A proline, set in a loop between a histidine and an aspartate, marked the binding site on this target, a Cse2-family CRISPR-associated protein from Cyanophyceae. Its partner was a minibinder of 86 residues. All structures and effects described here were predicted by modeling, and none was tested by experiment.

Target sequence: MSTTQISSHNRLERAKKFLQEIKDRLKNDTGAKAAFKRALSGEHHHLRKIYPFVLPYLQGIPEQEQDIWIFVACLSVYHDQDMEPEVSNFAKSCRELQDSTESKGPERRFRALLETDLDYTEYPIIALVKQMKSKKDRKISVYYPQLIADLCLWNHPDQVVQDRWAKTFWQVSSSGSAKAEETDDVSSEVSDDLREDVG

Starting binder: SKYEEIAEIVKELIKQGKREKAFDILLQMADEDIERLARYVLRKYGGIERHRERLESVFNAKDVFPSPKHYYTELRIAVFRVLAGA

The predicted pose of the binder on its target:
């Protein structure tokens, strides 16, 4: 294990443990579950009611990250799952949601999410998860530990998370591009769509 | 110094192509520590105009950001960009 790779895996493992502790703590506490769902609104009065449940497990987490961890914890109570899902990240969940409907609403919301500043990502994420939860005949899971890790990196100057999510949603793989059927003449052939005359 | 060591670790990770891990170090620092690191980086690399401008533009705009959280986020970004270009 290289020391240079520890921080990313460490955050993901800590996020897994954190969310499991919350799930265990709330297992038989319907009132606490309701409080977590209300805190999803983001209002301070609701957030304060869940602090006794979340803050003991956030020791050592930087203060600027803790809102992300709390938000995702509330989300995980709202749209609960029994096991770690096979989806790799939130973008895969969004792809599955888009595939489950004829509406382009999920894709539009996902595209907007990728352009959203971290402080405002809660709104489109909640909207998408509400849709995922509403698909009762088709389970659309969310991998919450990865969502925490990804939101913590959202402000990376290279937009590494947004790029990775875009590739996941539209299924573009940099390692697989060599086998792209590409006939990517789609991109080269449709380059001219200008309305300008000779201009 | 503590901040010299952190700056060198971040630079080395960037040089190795581990840009996610490099930025993550800055994310895990407390706000007062990132401000002290930014002051160190400005002293060391601010002889080059583009590095100085990146950091000073954030310091000078402190009152214009919507919140302290936004200020410290921009400071982390500026530090990263300077160390990536150093």
């Amino acid at each position: 294990m290289s020391t240079t790779q520890i921080s990313s895996h460490n955050r993901l493992e800590r996020a897994k443990k954190f969310l499991q502790e919350i799930k265990d703590r709330l297992k038989n506490d319907t009132g606490a579950k309701a409080a977590f769902k209300r805190a999803l609104s983001g209002e301070h009065h609701h957030l304060r009611k869940i602090y006794p449940f979340v803050l003991p497990y956030l020791q050592g987490i930087p203060e600027q990250e803790q809102d992300i961890w709390i938000f995702v914890a509330c989300l995980s109570v709202y749209h609960d799952q029994d096991m770690e899902p096979e989806v790799s990240n939130f973008a895969k969940s969004c792809r599955e949601l888009q595939d489950s409907t004829e509406s382009k609403g999920p894709e539009r919301r996902f595209r907007a999410l990728l352009e959203t500043d971290l402080d405002y990502t809660e709104y489109p994420i909640i909207a998408l998860v509400k849709q995922m939860k509403s698909k009762k005949d088709r389970k659309i899971s969310v991998y919450y530990p990865q969502l925490i890790a990804d939101l913590c990196l959202w402000n990376h100057p290279d937009q590494v998370v947004q790029d990775r999510w875009a590739k996941t949603f539209w299924q573009v793989s940099s390692s697989g591009s060599a086998k792209a059927e590409e006939t990517d003449d789609v991109s080269s052939e449709v380059s001219d769509d200008l309305r300008e005359d000779v201009g | 110094s503590k901040y010299e060591e952190i700056a060198e670790i971040v630079k080395e990770l960037i040089k190795q192509g581990k840009r996610e891990k490099a930025f993550d170090i800055l994310l895990q620092m407390a706000d007062e520590d990132i401000e002290r690191l930014a002051r160190y980086v400005l002293r060391k690399y601010g002889g080059i105009e583009r590095h100085r401008e990146r950091l000073e533009s954030v310091f000078n705009a402190k009152d214009v950001f919507p919140s302290p959280k936004h200020y410290y986020t921009e400071l982390r970004i500026a530090v990263f960009r300077v160390l990536a270009g150093a």

Binder residues F23, from helix 2, and I77 and F80, from helix 5, gathered around that proline, target P157, with salt bridges on the flanks. Each mutant was compared with the reference, the best design up to that point, beginning with the starting binder.

## R19N and K69Y

R19N and K69Y in the binder, when compared with the reference, produced far looser predicted binding. R19 had paired with target D158 and made a backbone hydrogen bond to H156, while K69 had paired with target D119. The mutant could not be placed reliably. Removing both positive charges probably cost it those salt bridges, though the blame could not be divided.

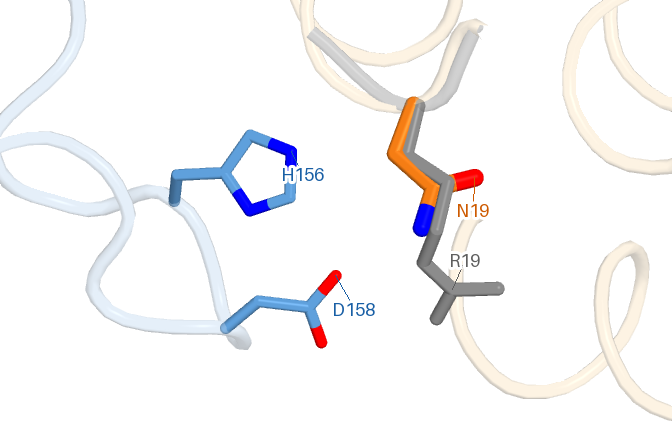
R19N overlaid on the reference pose, with the old side chain gray, the new one orange, and target H156 and D158 blue. Dashes in these pictures mark polar contacts in a single prediction; the description keeps to bonds found in a majority of the models.

## F23A and R76E

F23A with R76E appeared highly detrimental to modeled binding. F23 had rested against target N155, H156 and P157, whereas R76 only grazed target Q64. No dependable pose emerged. Alanine could hardly have covered the loop as a ring did, but the charge reversal may also have contributed.

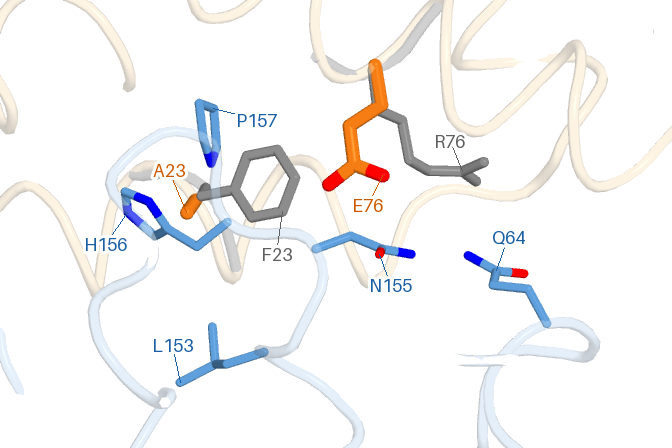
F23A and R76E overlaid on the reference pose, near target Q64, N155, H156 and P157.

## D24H and T73H

When D24H and T73H were modeled, the complex was greatly destabilized. D24 had formed a salt bridge with target R11, despite the like charge of E65 nearby, and T73 had lain against target N155. The mutant's placement was uncertain, so a lost ion pair and a poorly fitting ring were both possible causes.

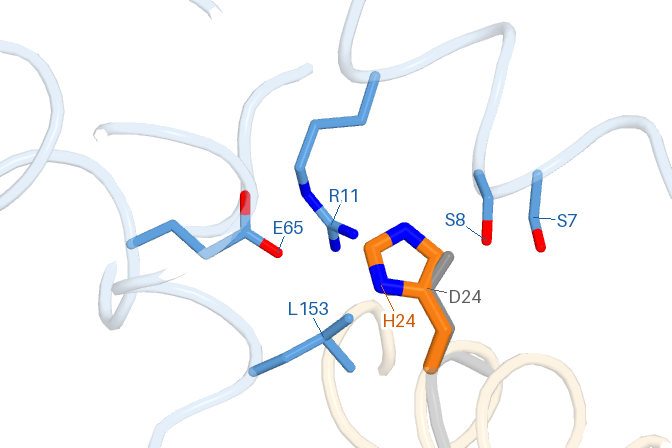
D24H overlaid on the reference pose, near target R11, E65 and L153.

## F23Y

F23Y produced tighter predicted binding and was carried forward. Tyrosine kept the aromatic contact with target N155, H156 and P157. The binder shifted, bringing its H70 against target D119 and drawing its L27 off target L153. The added hydroxyl had no evident partner, so the gain may have come from this repositioning.

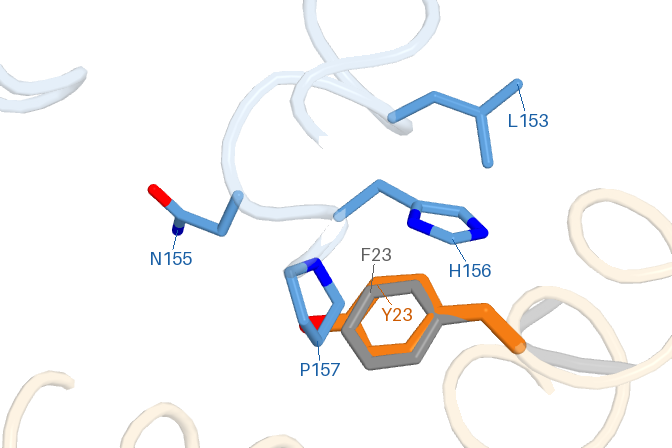
F23Y beside target L153, N155, H156 and P157.

## R76L

R76L appeared strongly detrimental to predicted binding. Although the arginine had merely brushed target Q64, the leucine mutant found no convincing pose. So faint a contact did not explain the loss, but the result cautioned against blaming F23A alone for the earlier double mutant.

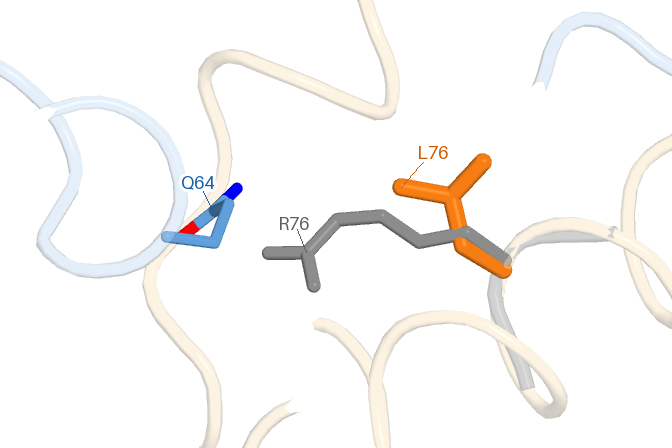
R76L overlaid on the reference pose, near target Q64.

## F80L

When F80L was modeled, the complex was severely destabilized. F80 had lain against target H156 and P157, and with leucine the binding arrangement became uncertain. Hydrophobicity alone was apparently insufficient, perhaps because histidine and proline rings both pack well against a flat aromatic face.

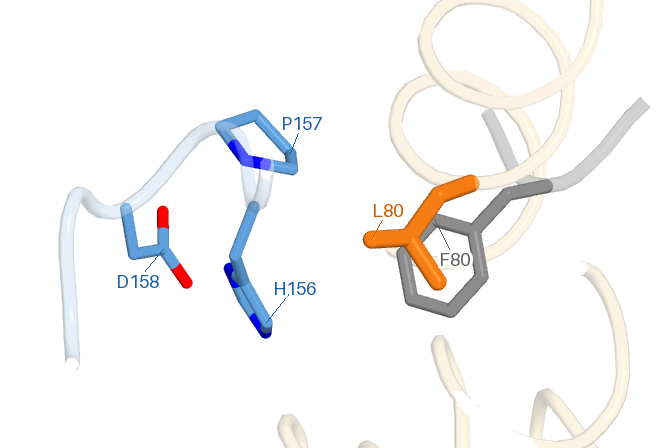
F80L beside target H156, P157 and D158.

## K21E and L27A

K21E and L27A together tightened computed binding, and both entered the reference. Position 21 had no persistent target contact before or after, and alanine preserved the backbone hydrogen bond to target Q64. As the pose shifted, binder E20 and D24 settled against target L153, and binder Q28 against target R11. In exchange, binder K69 lost a salt bridge to target D67, and binder H70 and R81 lost packing against target D119 and P157, respectively. The smaller side chain may have let helix 2 sit closer, but neither mutation was tried alone.

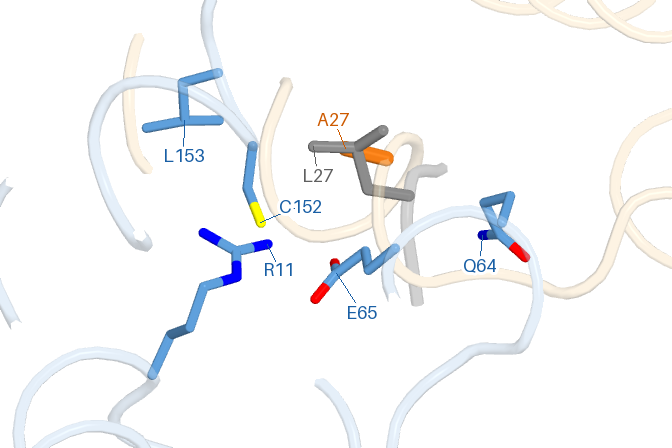
L27A among target R11, Q64, E65, C152 and L153.

## K69H and T73H

K69H with T73H appeared very harmful to modeled binding. The salt bridge from K69 to target D119 and the close fit of T73 against target N155 gave way to glancing contacts in a shifted pose: H69 with target Q64, and H73 with target L118 and N155. Histidine, shorter than lysine and mostly neutral, was probably a poor partner for aspartate, although T73H could have shared the cost.

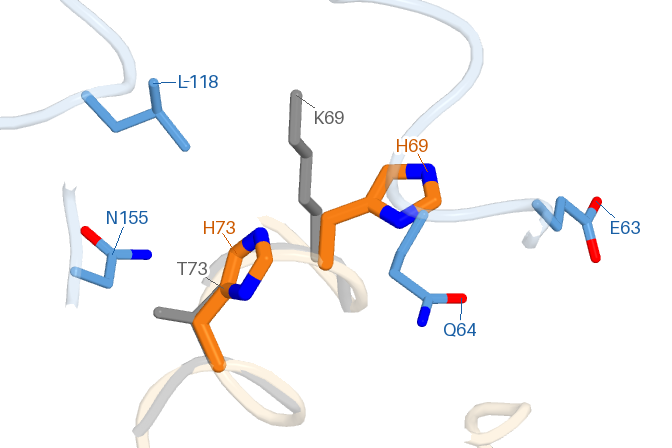
K69H and T73H near target Q64, L118 and N155, with the reference overlaid on the new pose.

## A27S

When A27S was modeled, the stability of the complex was essentially unaffected. Serine retained the backbone hydrogen bond to target Q64 and added a hydrogen bond to R11. That bond may only have repaid the cost of stripping water from the hydroxyl. Alanine was kept.

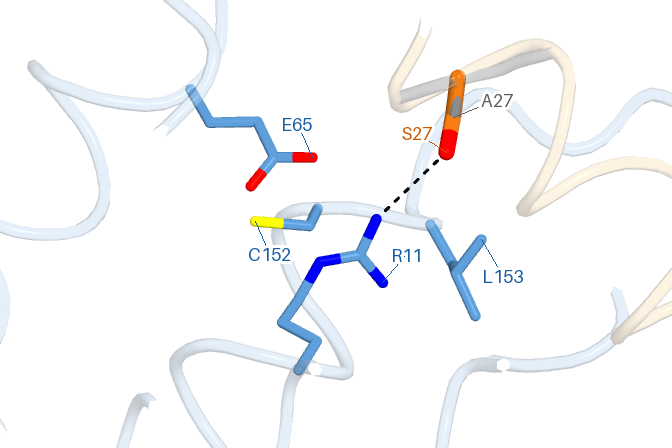
A27S near target R11, E65 and L153, with the reference overlaid on the new pose.

## Q28N

Q28N, compared with the reference, produced much looser predicted binding. Glutamine had packed against target R11; asparagine hydrogen-bonded to it instead, and binder K69 regained its salt bridge to target D67. The longer side chain's packing may have been worth more than these polar contacts, though the size of the loss remained unexplained.

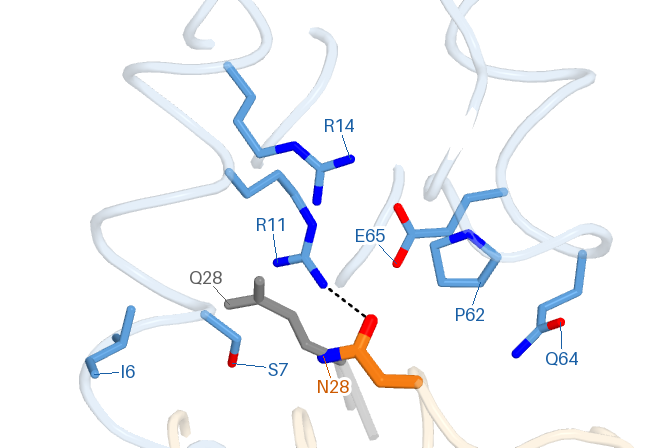
Q28N near target R11, R14, P62 and Q64.

## I6V and Q28M

I6V with Q28M appeared detrimental to computed binding. Methionine maintained packing against target R11 and also reached target I6, while binder D24 gained a hydrogen bond to the backbone of target S8. The binder's V6, in helix 1, just skimmed target M1. These added contacts did not account for the decline, which could have come from either mutation.

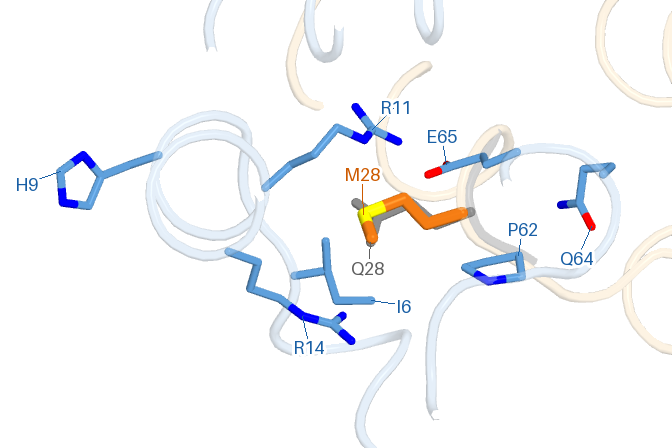
Q28M near target I6, R11, P62 and Q64.

## D31N

When D31N was modeled, the complex was stabilized, and this mutant became the reference. Both side chains at this helix 3 position made only marginal contact with target Q64, so direct contacts offered no explanation. Removing a negative charge may have eased repulsion from the target's neighboring E63 and E65.

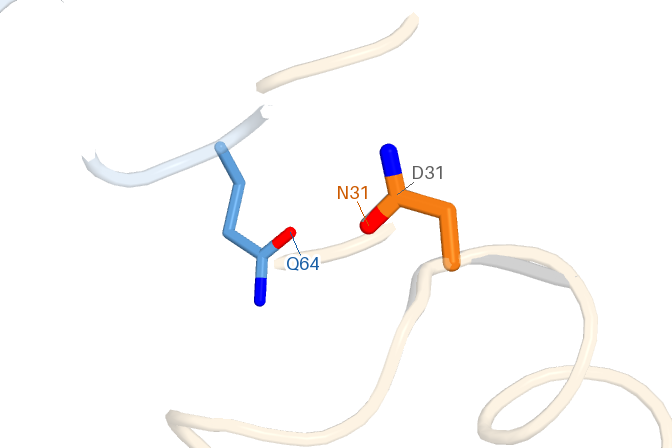
D31N near target Q64, with the previous binder overlaid on the new pose.

## E20L and K69Q

E20L and K69Q produced far weaker predicted binding than the reference. Leucine preserved the packing of E20 against target L153 and V160 but not its salt bridge to R164. Glutamine at 69 lost hold of target D119, and the pose moved. The two ion pairs were the likely loss, in unknown proportions.

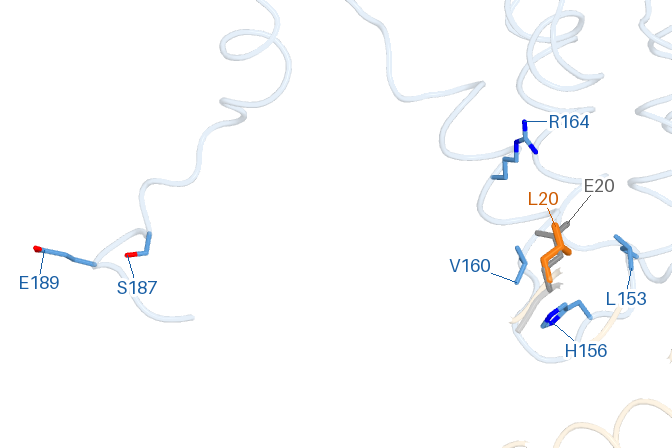
E20L beside target L153, V160 and R164.

## V64N and H70R

V64N with H70R appeared inconsequential for modeled binding, and neither was retained. Binder position 64, in helix 4, had no lasting target contact in either form. At 70, a hydrogen bond to target D119 was exchanged for a salt bridge to D117, plausibly an even trade.

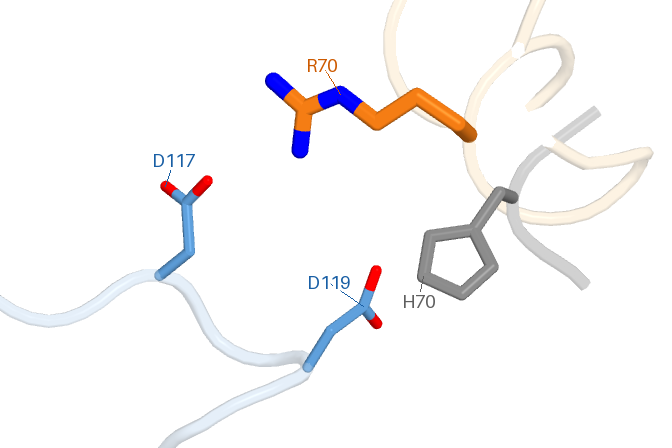
H70R beside target D117 and D119.

## A27S and H70R

When A27S and H70R were modeled together, the complex was about as stable as before, and the reference stood. S27 again added a hydrogen bond to target R11, and R70 now paired with both target D117 and D119. Desolvating and immobilizing these side chains may have offset the new bonds.

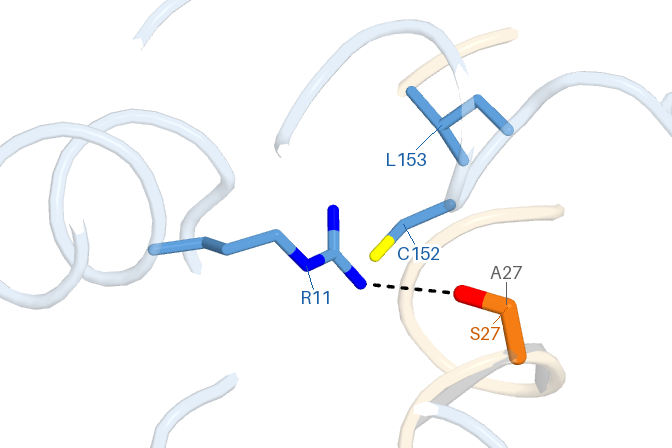
A27S beside target R11, C152 and L153.

## R76H

R76H produced much looser computed binding than the reference. Histidine pressed against target Q64, which arginine had scarcely reached. Binder N31 gained hydrogen bonds to target E63 and Q64, and binder Y23 met target L153, but A27 lost its backbone hydrogen bond to target Q64. That loss may have mattered. So may charge, since every replacement tried at 76 removed a firm positive charge and belonged to a much poorer mutant.

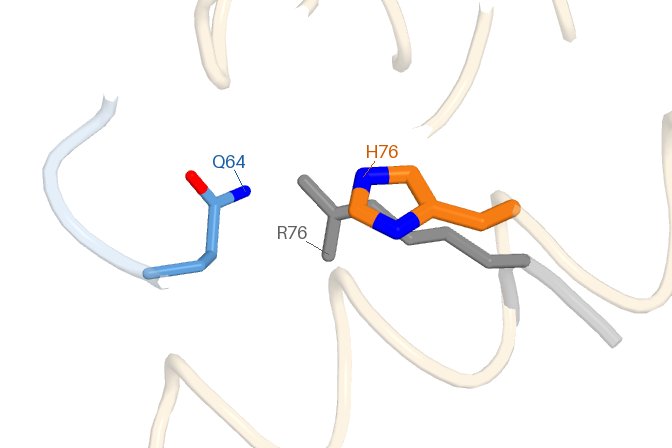
R76H beside target Q64.

## What the target favored

The best design carried K21E, F23Y, L27A and D31N. It ranked far above the start, and its interface was predicted with confidence.

Final binder: SKYEEIAEIVKELIKQGKREEAYDILAQMANEDIERLARYVLRKYGGIERHRERLESVFNAKDVFPSPKHYYTELRIAVFRVLAGA

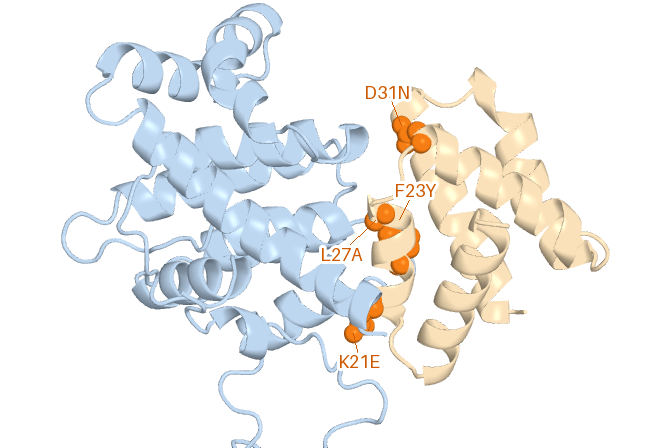
The final complex, with the target pale blue, the binder pale orange and the side chains changed from the start as orange spheres.

The predictions favored aromatic rings against the target's N155–P157 loop, with tyrosine over phenylalanine at binder position 23 and phenylalanine over leucine at 80, accompanied by T73 and I77. Around them, binder R19, E20, D24 and K69 complemented target D158, R164, R11 and D119, respectively, although these charges were changed only in double mutants. Near target R11 and Q64, the preferred binder had a small residue at 27, glutamine at 28, asparagine at 31 and arginine at 76, with backbone hydrogen bonds from 27 and 29 to Q64. Position 70 tolerated histidine or arginine. The models argued against shortening Q28, replacing F80 or R76, and combinations that removed the flanking charges or put histidine at 73, and extra polar contacts were no assurance of tighter predicted binding.